The target is the bacterial UPF0102 protein C0603_09020.

Target sequence: MSLLFGNKGEKKATDFLKKKGYKLLDKNYRCKYGEIDIIMEIGDILVFIEVKARSSEKYGLGYESVTTSKQEKLLKTAQTYMSENGERAARFDVVSIDGDKITHIENAF

Starting binder: MLEELEELARAVLRRLAEKTGFPIDLSSLPGPKDARVDDDIVILSYDDVDIYVRVGGDRISVAYRDKRTGKTFMYALPLSALRQ

Structure prediction before any mutation:
Amino acid sequence: MSLLFGNKGEKKATDFLKKKGYKLLDKNYRCKYGEIDIIMEIGDILVFIEVKARSSEKYGLGYESVTTSKQEKLLKTAQTYMSENGERAARFDVVSIDGDKITHIENAF
Amino acid sequence: MLEELEELARAVLRRLAEKTGFPIDLSSLPGPKDARVDDDIVILSYDDVDIYVRVGGDRISVAYRDKRTGKTFMYALPLSALRQ
């Protein structure tokens, strides 16, 4: 059962980035190393996107932070995707959502 | 064997830098000070950079992580493309 908060955040991020010219390729990609929320492209660049939704429950935000350990898992997951799905250059972005305010950080990590 | 993988990884990253202009600086990297294996990924550690290399089938994937900035840039392509 998906959380309305989680689904709404990913849809907001996707819609926001589409308006900036990004094209959606995949969502919720998983492999043995981890999971990536959104995969898009802009021009010839693959963009792996982590969505961070700000919440009033600060103790529950541990999984939404992009720690060094999580960054390494995301890196290995992205490498797996790229080995299976084409010939492209890639980077990591973050989309942070705080209510109606959306912040896009290119090359976040 | 490790030296060959390092040379392949550098070739991939040179191609990435040429195609994108991503801030990848290979000119000041000595040989790696450490190497480790995590299943199908080889990790070459330098003072300011980690390079993650995955070879599967006829393809190679390389990630360049700049530890100073915390940023990662990646490229993947067929191994045959490196022989052109």

Every structure and every verdict on binding here comes from computation, not measurement.

Q: Categorise D39R/Y52F/S61V: affinity-enhancing, affinity-reducing or affinity-neutral?

A: Affinity-enhancing, by prediction, so this variant replaces the starting binder as the reference. The binder's Val61 reaches target Met82 and Ser83, which serine did not. Phe52 gives up a hydrogen bond to target Glu72 but adds contact with Lys76. In a binder loop, Arg39 trades a salt bridge with target Lys32 for a hydrogen bond to its backbone and rests against Tyr33. Broader packing probably helps, though no single change can take the credit.

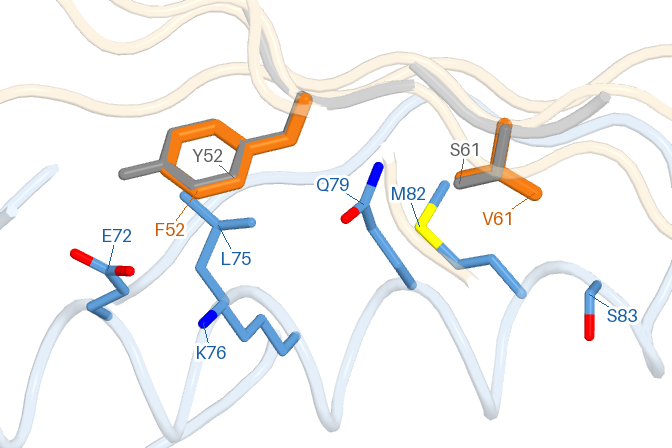
Y52F/S61V near target Glu72, Lys76, Met82 and Ser83, with old side chains gray, new ones orange and target residues blue. These views use one predicted model apiece and draw its polar contacts as dashes; the discussion ignores those that don't recur across predictions.

Q: Is T72I/A76Y worse at binding than the reference?

A: Yes, it is predicted to be far worse. On the binder's fifth strand, Ile72 adds packing with target Phe109, and Tyr76 extends past Met82 to Ser83 and Glu84. Binder Arg59 and Val61 both lose their packing against Ser83, suggesting that the large ring crowds its neighbours.

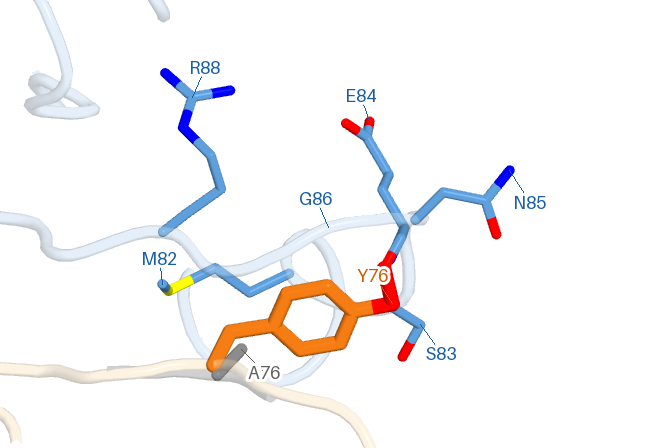
A76Y beside target Met82, Ser83 and Glu84.

Q: Would R54L/G56K strengthen the binder's grip?

A: Yes, it strengthens predicted binding and becomes the reference. On the third strand, Leu54 keeps contact with target Gln79 but drops arginine's contacts with Thr80 and Ser83. Where glycine had no steady partner, Lys56 lies against target Ser83 and forms a salt bridge with Glu84, although that bridge does not persist in later models.

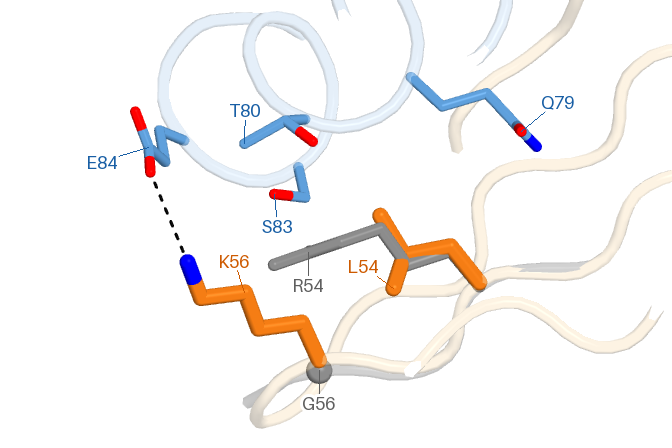
R54L/G56K with target Gln79, Thr80, Ser83 and Glu84.

Q: What does I41Y/V61N do to the interaction?

A: It greatly loosens the modelled interaction. Tyr41, on the second strand, gains contact with target Gln79, but polar Asn61 loses valine's packing against Met82 and Ser83. The salt bridge from binder Arg36 to target Glu72 also goes. Added bulk and lost nonpolar contact may both contribute.

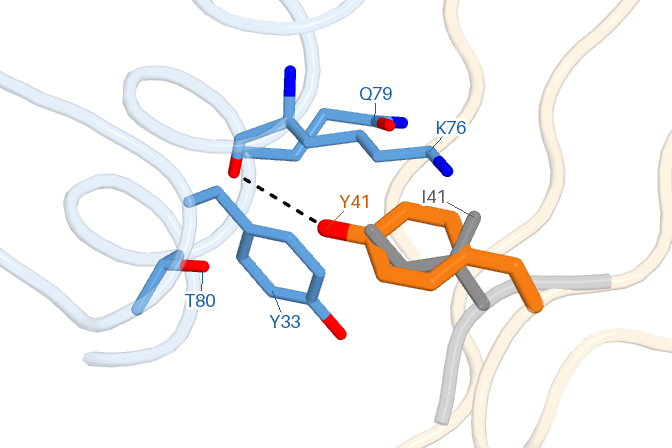
I41Y among target Tyr33, Lys76 and Gln79.

Q: May I ask whether T72S/A76G is bad news for binding?

A: Neither good nor bad, says the prediction, and the reference stays. The smaller residues lose packing with target Leu75, Phe92 and Met82. Their backbone hydrogen bonds to target Phe109 and Arg88 survive, and may matter more than these side chains.

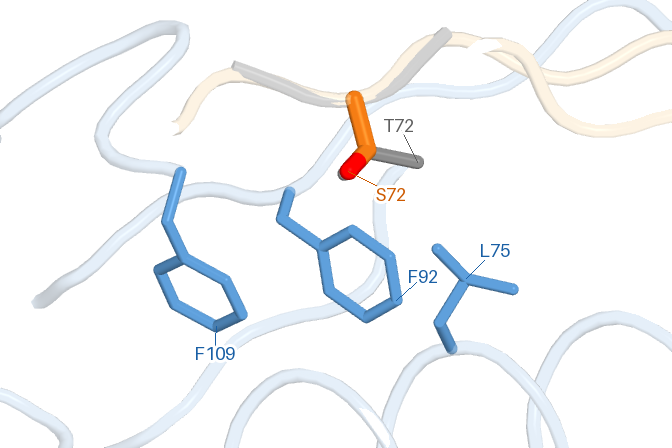
T72S near target Leu75, Phe92 and Phe109.

Q: Is R59K/M74L affinity-enhancing, affinity-reducing or affinity-neutral?

A: Affinity-enhancing, as computed, and both changes join the reference. Binder Leu74 keeps methionine's contacts with target Met82, Ala90 and Phe92 but not Phe48 or Ala78. Lys59 only grazes target Ser83, where arginine packed. Leucine's lower flexibility might suit this hydrophobic patch, but the contacts do not explain the gain.

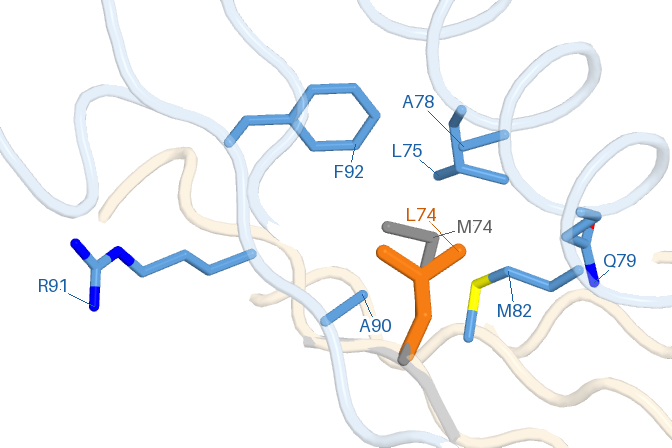
M74L facing target Ala78, Met82, Ala90 and Phe92.

Q: Does L44I/I51V/Y75M bind worse than the reference?

A: No, it is predicted to be equivalent, and is not kept. Binder positions 44 and 51 have no steady target contact before or after. Met75 retains target Ala89 while losing tyrosine's contacts with Glu87 and Arg88, so those appear dispensable here.

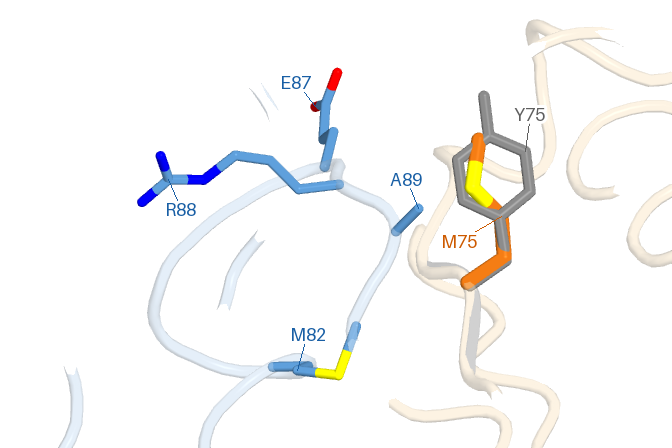
Y75M beside target Glu87, Arg88 and Ala89.

Q: Would A63W/G70K strengthen the grip on the target?

A: No, the predicted grip weakens sharply. Trp63, on the fourth strand, adds contact with target Glu72, but binder Phe52, Arg65 and Thr72 all lose target Leu75. Position 70 hardly touches the target either way. Tryptophan probably takes up room that the sheet needs to sit against the target helix.

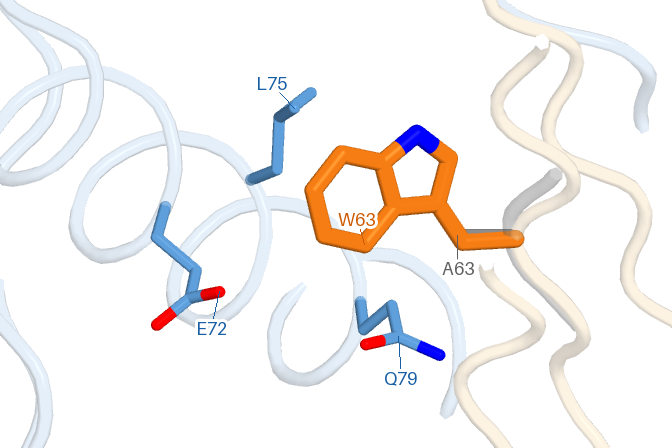
A63W against target Glu72, Leu75 and Gln79.

Q: What does R36S/Y75E do to the interaction?

A: It loosens it in the model. Ser36, on the first strand, loses arginine's salt bridge with target Glu72. Glu75 keeps only target Ala89, just as the tolerated methionine did, so the likelier causes are the missing bridge or the new negative charge near target Glu87.

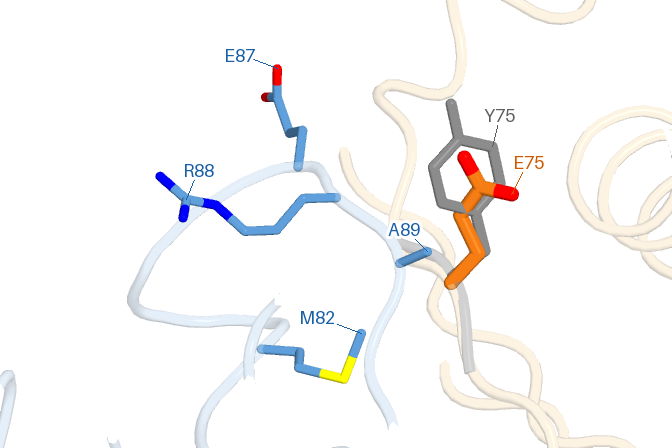
Y75E near target Glu87, Arg88 and Ala89.

Q: If you don't mind my asking, is I41F/F73L bad news for binding?

A: Yes, the prediction is bad news. Phe41 reaches target Gln79, but binder Asp38 and Arg39 lose hydrogen bonds to target Tyr33 and Lys32. Binder position 73 remains peripheral. As with tyrosine, a ring at 41 may disturb the nearby contacts.

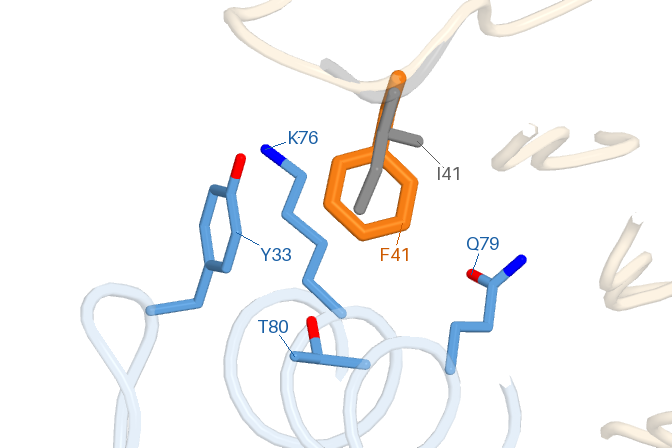
I41F among target Tyr33, Lys76 and Gln79.

Q: How would you categorise D40E/K56R/L77F: enhancing, reducing or neutral for affinity?

A: Affinity-reducing, by prediction. Glu40 keeps the salt bridge with target Lys32 but loses the side-chain hydrogen bond to Tyr33, while Arg56 brings a like charge close to that same lysine. Phe77 meets target Glu87 as leucine did. Binder Thr72 also loses its backbone bond to target Phe109, leaving several possible causes.

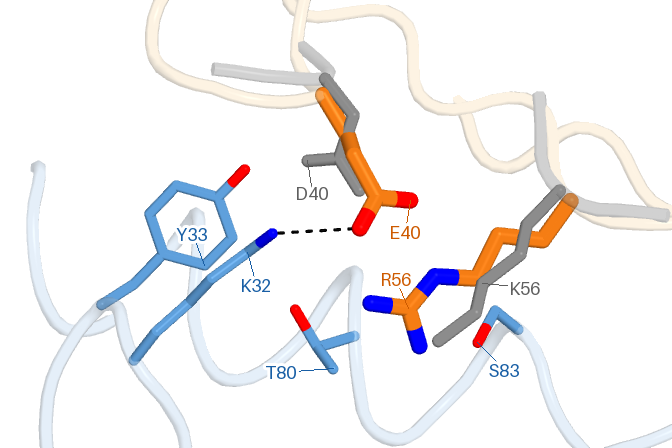
D40E/K56R with target Lys32, Tyr33 and Ser83.

Q: Is T72S/A76G, now made alongside Lys59 and Leu74, worse than the reference?

A: No, predicted binding is again equivalent, and the reference stands. Ser72 loses target Leu75 but this time keeps Phe92, and Gly76 loses target Met82. Both backbone hydrogen bonds hold once more.

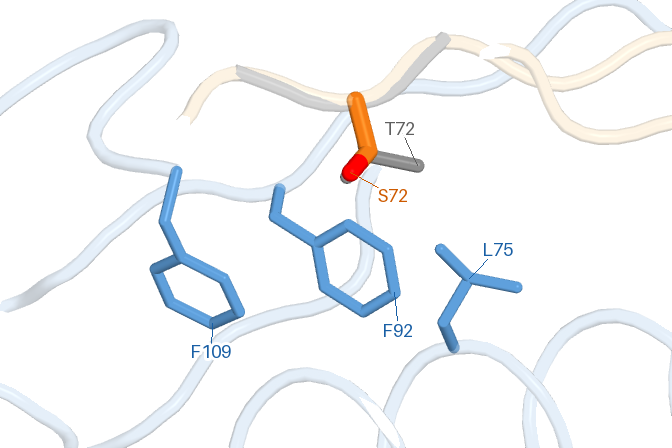
T72S beside target Leu75, Phe92 and Phe109.

Q: Would D40A/L54P strengthen the binder's hold?

A: No, the computed hold is far weaker. No reliable bound arrangement emerges, so the new contacts are unknown. Alanine cannot make Asp40's side-chain bonds to target Lys32 and Tyr33, and proline, lacking a backbone amide hydrogen, may disrupt the binder's third strand.

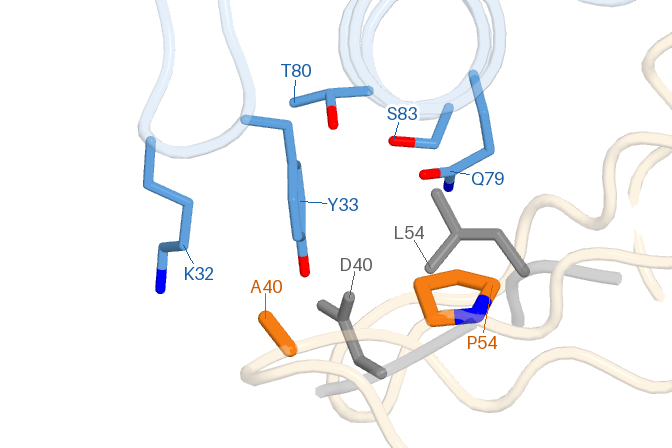
D40A/L54P with target Lys32, Tyr33 and Gln79.

Q: What does R39Q/F73G do to the interaction?

A: It loosens the predicted interaction. Gln39 still lies against target Lys32 and Tyr33 but lacks arginine's hydrogen bond. Phe73 scarcely touches the target, yet glycine there could make the fifth strand less stable. Binder Ala63 and Arg65 also slip off target Leu75.

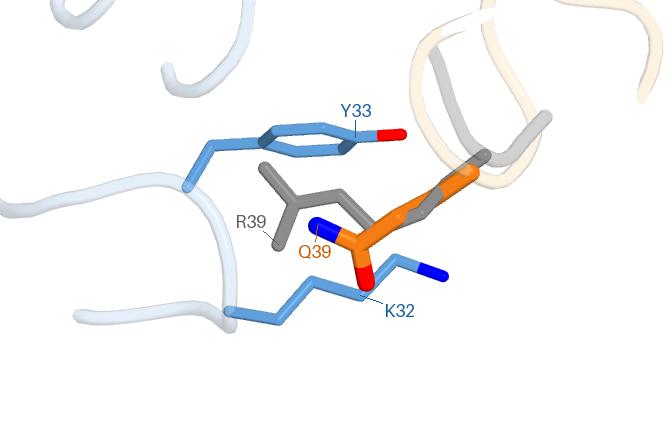
R39Q beside target Lys32 and Tyr33.

Q: May I ask whether L16F/D38E/R65A is bad news for binding?

A: Yes, very bad news in the model. Ala65 loses arginine's hydrogen bond to target Gln71 and most of its contact with Leu75. The longer Glu38 keeps the salt bridge with target Lys76 but approaches Glu72, which may repel it. In the binder's helix, Phe16 meets target Ala89 as leucine did.

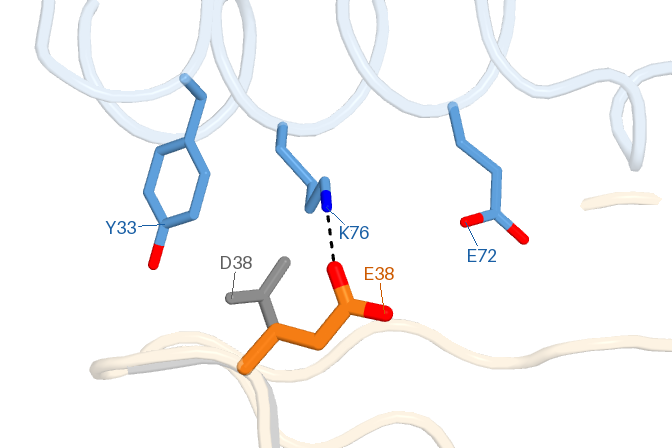
D38E near target Tyr33, Glu72 and Lys76.

Q: Categorise R36K/R65W: affinity-enhancing, affinity-reducing or affinity-neutral?

A: Affinity-reducing, as computed. Lys36 keeps the positive charge but not the salt bridge with target Glu72. Trp65 spreads over target Thr68, Gln71, Glu72 and Leu75 without arginine's hydrogen bond. The extra packing apparently fails to repay the lost polar contacts.

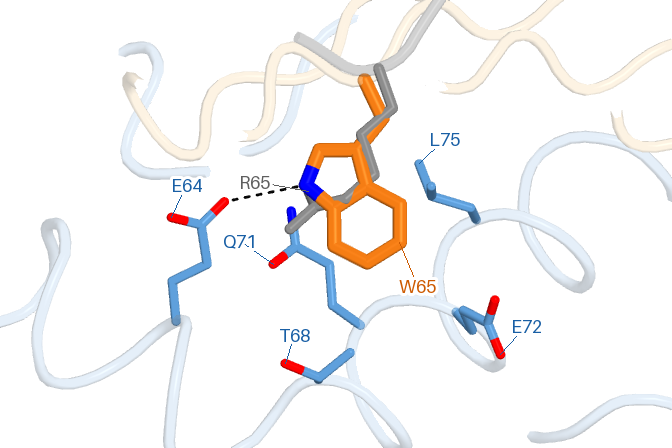
R65W against target Thr68, Gln71, Glu72 and Leu75.

Q: Is L16F/A76K worse at binding than the reference?

A: Yes, far worse by prediction. The binder shifts on the target. Phe16 loses target Ala89, and Lys76 loses both target Met82 and the backbone bond to Arg88. Lysine, like tyrosine, may be too large for position 76, though Phe16 could share the blame.

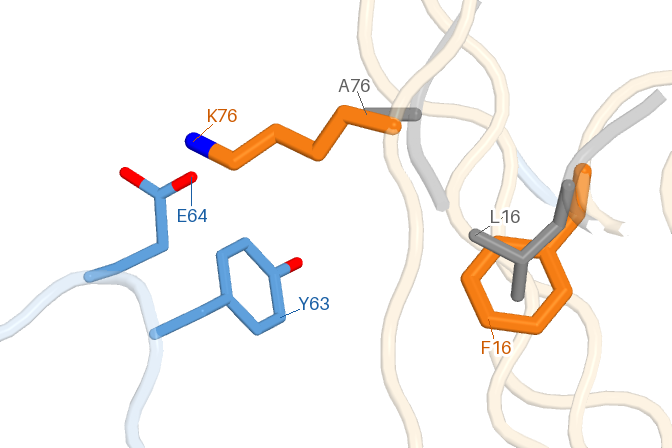
L16F/A76K, with the old binder laid onto the new pose and target Tyr63 and Glu64 drawn.

The best design carries D39R/Y52F/R54L/G56K/R59K/S61V/M74L and is predicted to bind far better than the start, with a confidently modelled interface.

Final binder: MLEELEELARAVLRRLAEKTGFPIDLSSLPGPKDARVDRDIVILSYDDVDIFVLVKGDKIVVAYRDKRTGKTFLYALPLSALRQ

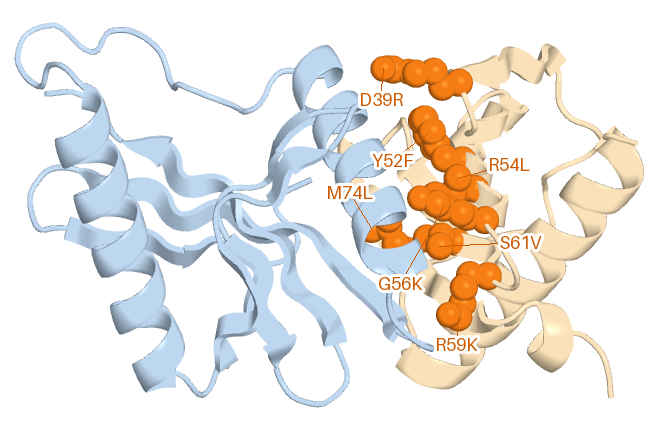
The whole final complex, with the target pale blue, the binder pale orange and side chains that differ from the start as orange spheres.

The predictions favor a binder whose fifth strand pairs its backbone at positions 72, 74 and 76 with target Phe109, Ala90 and Arg88, with leucine at 74 and a small residue at 76. Against the target helix bearing Leu75, Gln79 and Met82, they favor a nonpolar face of binder Phe52, Leu54, Val61 and Ala63. Around it, the preferred polar side chains have a particular reach as well as charge: Arg36 for target Glu72, Asp38 for Lys76, Arg39 and Asp40 for Lys32 and Tyr33, and Arg65 for Gln71.

Because the changes come in groups, each warning is an inference. The predictions disfavor large side chains at binder positions 63 and 76, aromatic rings at 16 and 41, asparagine at 61, proline at 54, glycine at 73, and like charges near target Lys32 or Glu72.